Q: Which surface does the binder cover? The target is a putative bacterial pterin-4-alpha-carbinolamine dehydratase: MEVYQKNEILEKLNSLEGWNYSGETITKTYEAASFHRGIGFVAQIGILADKADHHPDLTIQYNKITVSLATHSANGITEKDFSLAEQIEKAFAQ

The starting antibody Fv, numbered sequentially along each chain, is: VH: EVQLVESGGGLVQPGGSLRLSCAASGFTISDYAMSWVRQAPGKGPEWVANIQQKSGKKHYVDSVKGRFTISRDNAKNSLYLQMNSLRAEDTAVYYCARVHNSTYTIEYWGQGTLVTVSS VL: DIQMTQSPSSLSASVGDRVTVTCRASEFNENFLNWYQQKPGKAPKVLIYADDLLASGVPSRFSGSGSGTDFTLTISSLQPEDFATYYCQQEYDYKFTFGQGTKLEIK

Predicted starting complex, target first:
């Protein structure tokens, strides 16, 4: 599993609107149309995470869902993080 | 090879209108955030407008809000700037710019097109 | 809105000199700072992005550093082709702000 360098991470983020790199994680805050739609979105993320055996940090603030991803076992950002981020993007767009 | 070629600049009277075009090649315009940046004679660059790659959300510098509209045509792989109610202070070289979605680095600049608003 | 202040506004230096240019943001933020080089009659071109990463084709004598509100561009050994104007830039709340520029001239 390749751990990506800063320049590689930023190049990959160029194709993901609204995702940022903090030096530790890649992160996006989603704004759902309502609280219950945000909770539904979180449930979808949970299913995707379990299927991928890769789990983000999640923060829920009313209708705002913050998703943070890193591969802690690799001490960095890997393709697992980007793959899950893309699936989450698709789930929100529905 | 990434190229950005601006056109549509020229001389216009205050209060007039002008439409700038930017033909992009070497990449698909809808994959990147795109901007217009202008540079008045003897001055540094000033960002004018941005359009996001997927959402299409648009942002403008306060001095052009309500007067300028950024847009794109994905089928023509082109970016546009509609400029209305032009003022002398809008006189500048206008650059088309490809922007990194996360760092907001202007990765590529066009050659620029000159807009002169003469009173 | 964020304002970017560069220092110095102009600088005279000799080939081989070590040169530093600073950029200060008016407010703290977490966003990346970018540096551009512009020669007369040409569009600017990216030099350093995301605080400290070299753009493709940029010589290793250029480096960026800093964080928070204070950022530095360094040229370790000045070359004849480095005489140009340098701009810093940052995005805040989807709005881009450039510094006023630092003109680097031959001594």
């Amino acid at each position: 599993m390749e751990v990506y360098q800063k320049n590689e991470i930023l190049e990959k983020l160029n194709s993901l609107e609204g995702w940022n790199y903090s030096g530790e994680t890649i992160t996006k805050t989603y704004e759902a149309a309502s609280f219950h739609r945000g909770i539904g979105f979180v449930a979808q993320i949970g299913i995707l995470a379990d299927k991928a055996d890769h789990h983000p940090d999640l923060t829920i603030q009313y209708n705002k869902i913050t998703v943070s991803l890193a591969t802690h076992s690799a001490n960095g950002i890997t393709e697992k993080d980007f793959s899950l981020a893309e699936q989450i993007e698709k789930a929100f767009a529905q | 090879e990434v190229q950005l070629v601006e056109s549509g600049g020229g001389l216009v009277q205050p209060g007039g209108s002008l439409r700038l075009s930017c033909a992009a090649s070497g990449f698909t315009i809808s994959d990147y955030a795109m901007s217009w940046v202008r540079q008045a004679p003897g001055k540094g660059p000033e960002w004018v407008a941005n359009i996001q790659q997927k959402s299409g959300k648009k942002h403008y510098v306060d001095s052009v809000k309500g007067r300028f509209t950024i847009s794109r045509d994905n089928a023509k792989n082109s970016l546009y700037l509609q400029m209305n109610s032009l003022r002398a202070e809008d006189t500048a070289v206008y650059y088309c710019a490809r922007v990194h979605n996360s760092t907001y680095t202007i990765e590529y600049w066009g050659q620029g097109t000159l807009v002169t608003v003469s009173s | 809105d964020i304002q970017m202040t560069q220092s110095p506004s102009s600088l005279s230096a000799s080939v081989g000199d070590r040169v530093t240019v600073t950029c200060r943001a008016s407010e703290f933020n977490e966003n990346f700072l970018n540096w551009y080089q512009q020669k007369p009659g040409k569009a600017p071109k990216v030099l350093i992005y995301a605080d400290d990463l070299l753009a493709s084709g940029v010589p290793s004598r250029f480096s960026g550093s800093g964080s928070g509100t204070d950022f530095t561009l360094t040229i370790s050994s000045l070359q004849p082709e480095d005489f140009a104007t340098y701009y810093c830039q940052q995005e805040y709340d989807y709005k881009f702000t450039f510094g006023q520029g630092t003109k680097l001239e031959i001594k």

A: It covers a helical stretch, target K6 to S15, and the following loop around E17. All structures and outcomes here are computed predictions, unverified by measurement.

Q: How does the heavy-chain Y32L/Q53M candidate bind compared with the start?

A: It is predicted to bind more tightly and becomes the reference. Leucine only grazes target N14, where tyrosine rested. Methionine trades glutamine's hydrogen bond to the N14 backbone for contact with target E17. Either mutation could be responsible.

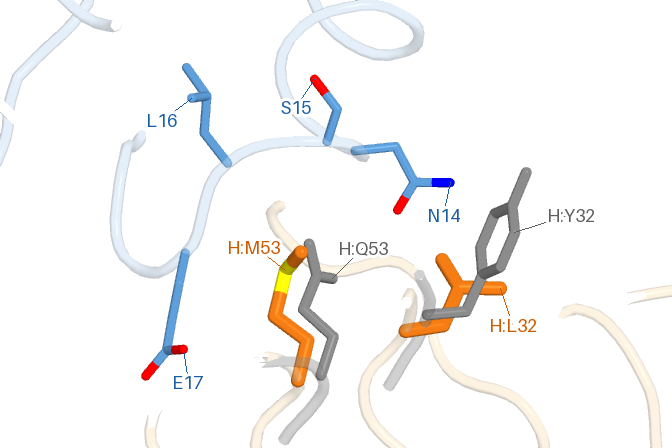
Heavy-chain Y32L/Q53M near target N14 and E17, with old side chains gray, new ones orange and target residues blue. These views use one predicted model apiece and draw its polar contacts as dashes; the text goes by what most predictions agree on, which may be fewer bonds.

Q: How does heavy-chain S55H/H100K/T103F with light-chain A50E change binding?

A: It sharply erodes predicted binding, leaving no reliable pose. Larger side chains may crowd target L10 and E17, which the originals touched.

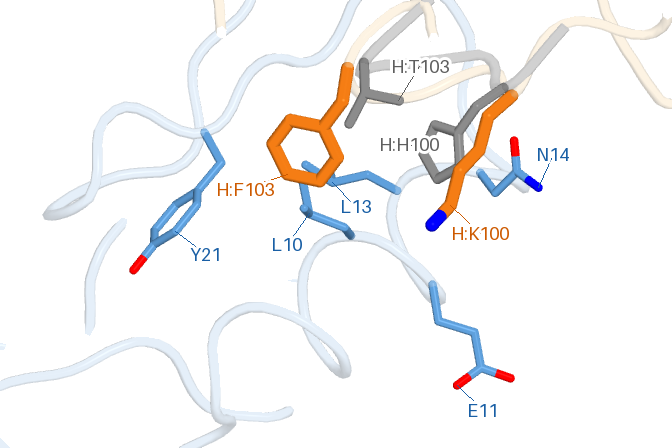
Heavy-chain H100K/T103F laid onto the reference pose, near target L10 and N14.

Q: Does heavy-chain T103V with light-chain L53F strengthen the hold?

A: No, predicted binding gets much weaker. Threonine lay against target L10, and leucine against target K6 and N7. With the candidate's placement uncertain, contacts cannot explain why.

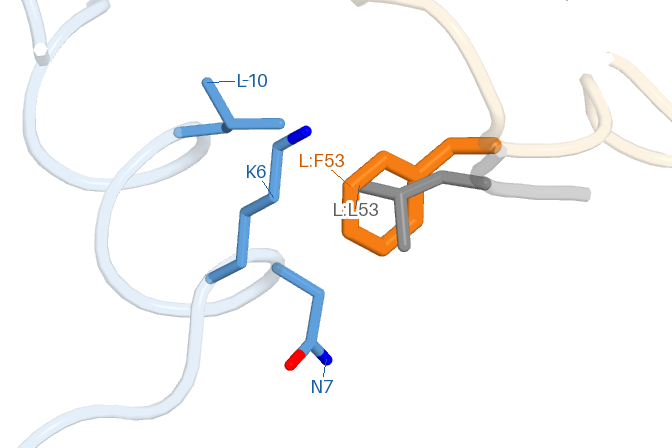
Light-chain L53F beside target K6, N7 and L10.

Q: Is heavy-chain H100L/S102V/E107L with light-chain L53T predicted to strengthen or weaken binding?

A: To weaken it greatly. Heavy-chain H100 and S102 hydrogen-bonded to the backbone of target L10 and W19 respectively, which these nonpolar side chains cannot do. Light-chain T53 only brushes target K6 and N7.

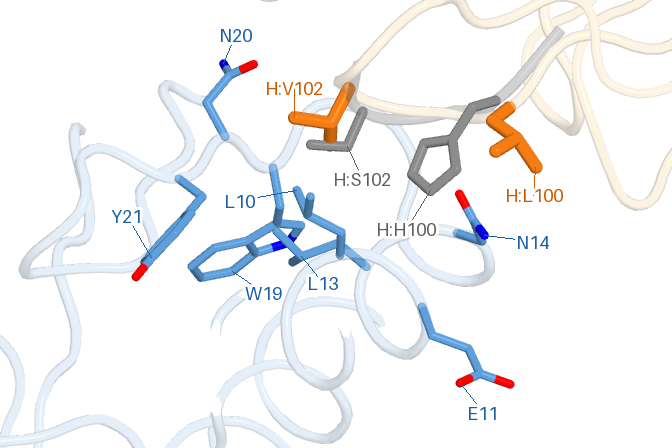
Heavy-chain H100L/S102V near target L10, L13 and W19.

Q: Would heavy-chain N101F/T103S with light-chain D52S/L53T lose grip?

A: Yes, its predicted grip loosens drastically, with no dependable pose. Serine cannot replace light-chain D52's salt bridge to target K6, and phenylalanine may be too bulky where asparagine bonded to target N14.

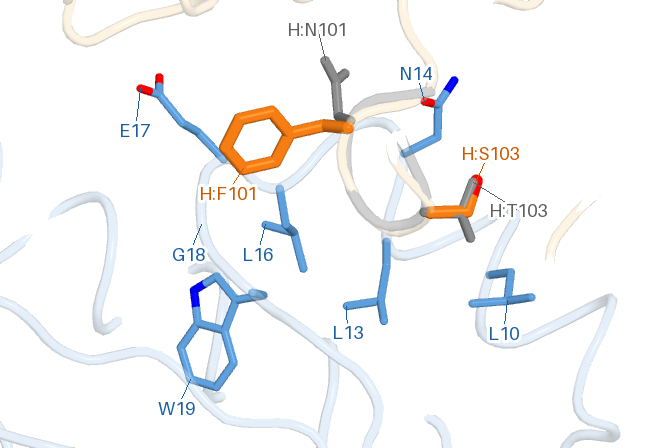
Heavy-chain N101F/T103S near target L10, N14 and E17.

Q: Is heavy-chain M53S with light-chain A50Y an upgrade?

A: No, it is a predicted downgrade. Tyrosine reaches target K6, L10 and Y21, but alanine's backbone bond to K6 goes, as does light-chain F32's contact with K6 and L10. Serine hardly reaches target E17. The new contacts apparently fail to repay those lost.

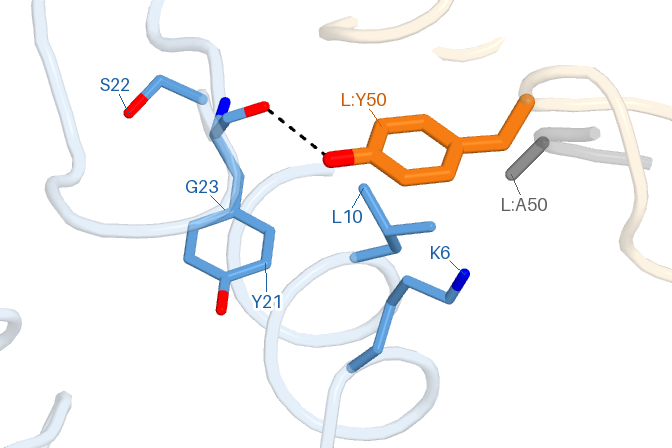
Light-chain A50Y among target K6, L10 and Y21.

Q: How does heavy-chain M53Y with light-chain D52F compare?

A: It is expected to bind far more weakly, and its pose is unresolved. Losing the charge that paired with target K6 is a plausible cause, as is a rigid ring replacing methionine beside target E17.

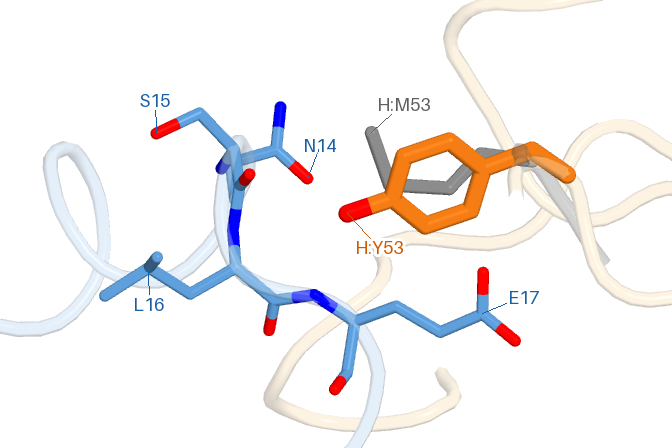
Heavy-chain M53Y near target S15 and E17.

Q: What does heavy-chain H100E/S102G/E107L with light-chain L53A do?

A: It severely erodes predicted binding, and no trustworthy pose emerges. Glycine and alanine strip away side chains that met target L13, K6 and N7, possibly leaving gaps.

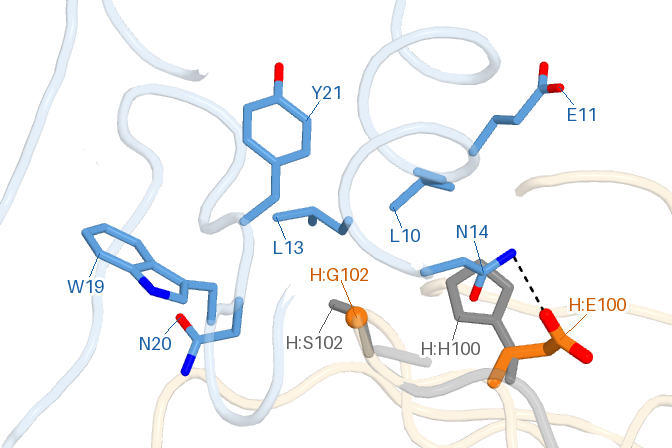
Heavy-chain H100E/S102G near target L10, L13 and N14.

Q: Does heavy-chain D31N/L32E/M53F with light-chain A50V strengthen the hold?

A: No, computed binding falls steeply. The original residues bordered target N14, E17 and K6, but without a credible pose the cause stays unclear.

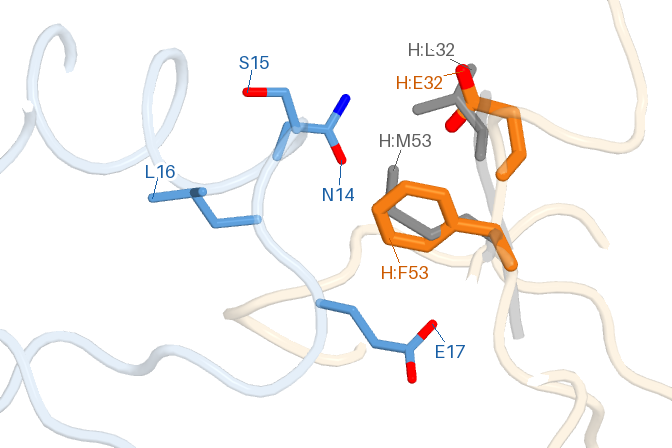
Heavy-chain L32E/M53F near target N14 and E17.

Q: Would heavy-chain L32Y/H100L/N101I/T103S strengthen or weaken binding?

A: It is predicted to strengthen it, and this candidate becomes the reference. Leucine and isoleucine flank target N14, with isoleucine keeping the backbone bond there and reaching target E17. Histidine's bond to the target L10 backbone disappears, but heavy-chain S102 leaves target W19 to bond with that backbone and with N14. Heavy-chain Y32 and S103 make no lasting contact. H100L and T103S also appeared in weaker candidates, so the combination seems to matter.

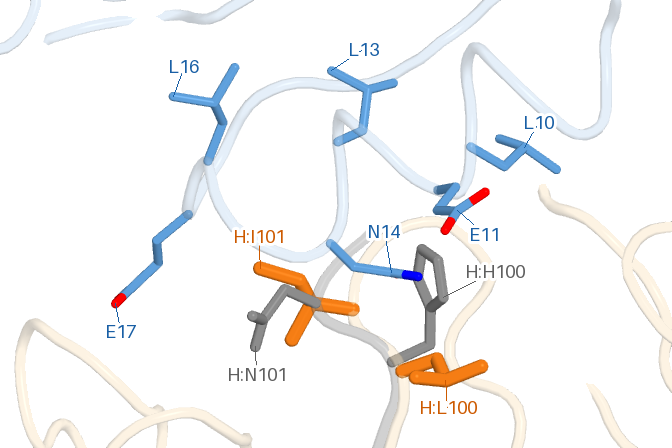
Heavy-chain H100L/N101I around target L10, N14 and E17.

Q: Would heavy-chain S55G/S102N lose grip?

A: Yes, the modelled grip loosens greatly. Glycine gives up serine's hydrogen bonds to target E17. Asparagine bonds to target W19 and N20 instead of L10 and N14, apparently a poor exchange.

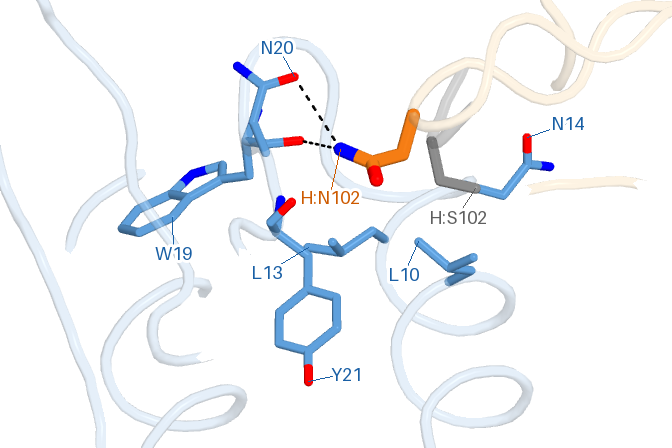
Heavy-chain S102N near target L10, N14, W19 and N20.

Q: Is heavy-chain M53Y/S55T with light-chain D52E/L53F an upgrade?

A: No, it is a large predicted downgrade. The bonds to target E17 and the salt bridge to target K6 survive, and the rings add contacts with target S15 and L10. Light-chain A50 loses its backbone bond to K6, but the contacts hardly explain so large a drop.

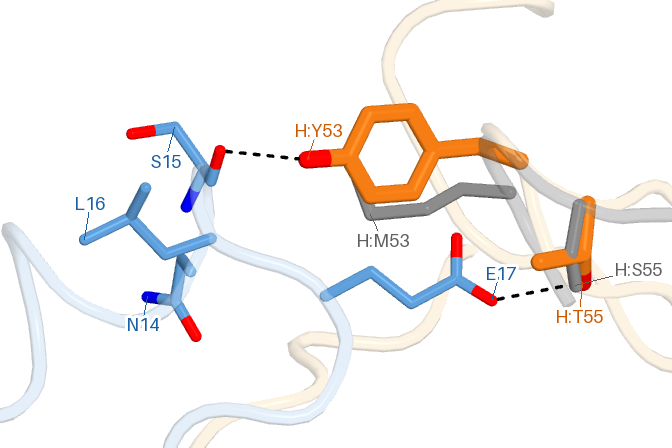
Heavy-chain M53Y/S55T beside target S15 and E17.

Q: How does heavy-chain L100N/S102A bind by comparison?

A: Far more weakly, in the prediction. Asparagine still meets target N14, and alanine still touches target L10 and L13, but serine's hydrogen bonds to L10 and N14 vanish. The missing hydroxyl probably matters.

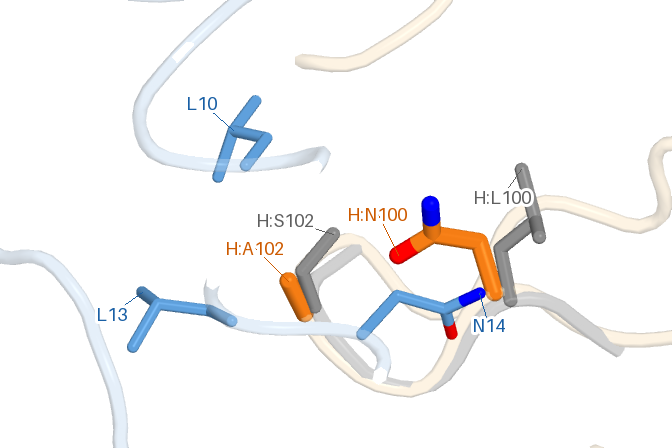
Heavy-chain L100N/S102A against target L10, L13 and N14.

Q: How does heavy-chain S55G with light-chain F32I affect binding?

A: It erodes predicted binding badly. Glycine lets go of target E17, although heavy-chain M53 gains a backbone bond there. Isoleucine only skims target L10, whereas phenylalanine's broad ring covered both L10 and K6.

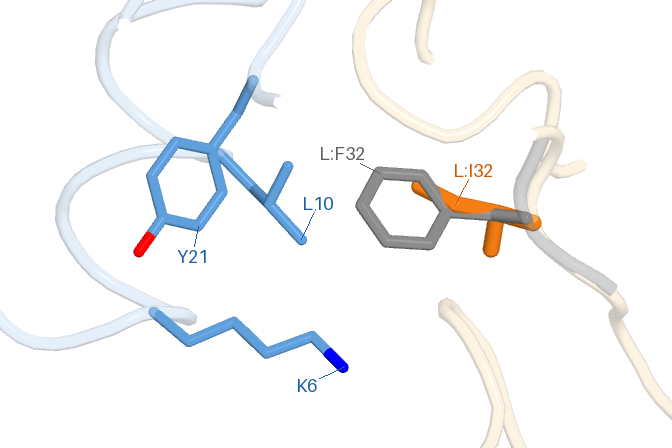
Light-chain F32I near target K6 and L10.

Q: Does heavy-chain S55E with light-chain Y49T strengthen the hold?

A: No, predicted binding gets weaker. Glutamate loses serine's bonds to target E17, perhaps through charge repulsion, and heavy-chain K54's backbone bond to E17 goes too. Threonine loses tyrosine's faint contact with target N7.

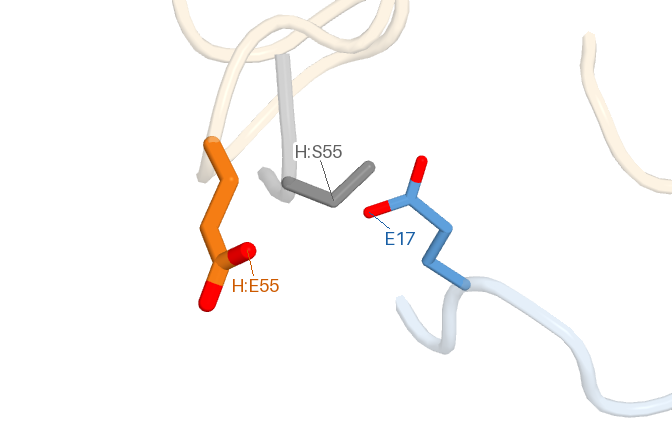
Heavy-chain S55E near target E17.

Q: Is heavy-chain L100I/I101L expected to strengthen or weaken binding?

A: To weaken it greatly. I100 scarcely reaches target N14, L101 keeps target E17 but loses N14, and heavy-chain S102 no longer nestles against N14. These side chains are isomers, so the position of the branch appears to matter.

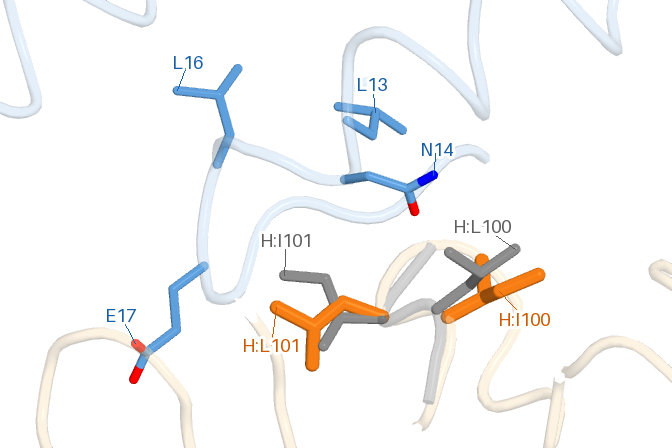
Heavy-chain L100I/I101L near target N14 and E17.

Q: Which design is best overall?

A: The one carrying heavy-chain Q53M/H100L/N101I/T103S, with Y32 restored. It is predicted to bind far better than the start, with a confidently modelled interface. Its sequence is: VH: EVQLVESGGGLVQPGGSLRLSCAASGFTISDYAMSWVRQAPGKGPEWVANIQMKSGKKHYVDSVKGRFTISRDNAKNSLYLQMNSLRAEDTAVYYCARVLISSYTIEYWGQGTLVTVSS VL: DIQMTQSPSSLSASVGDRVTVTCRASEFNENFLNWYQQKPGKAPKVLIYADDLLASGVPSRFSGSGSGTDFTLTISSLQPEDFATYYCQQEYDYKFTFGQGTKLEIK

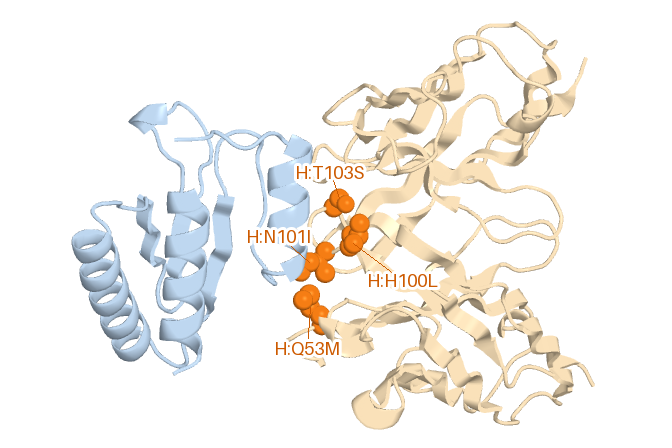
The final complex, target pale blue and binder pale orange, with side chains that differ from the start as orange spheres.

Q: What does this target want from a binder?

A: The predictions favor heavy-chain leucine at 100 and isoleucine at 101 around target N14, with a small hydrogen-bonding serine at 102 against target L10, L13 and N14. Target E17 is best served by the heavy-chain K54 backbone and S55, with flexible M53 beside target S15. Around target K6, they favor light-chain F32's ring, small A50, negatively charged D52 and nonpolar L53.

They disfavor replacing the heavy-chain serines at 55 and 102, swapping the branched pair at 100 and 101, putting rings at position 53 of either chain, and removing the charge facing target K6. Every candidate combines mutations, so these single-position preferences remain inferences.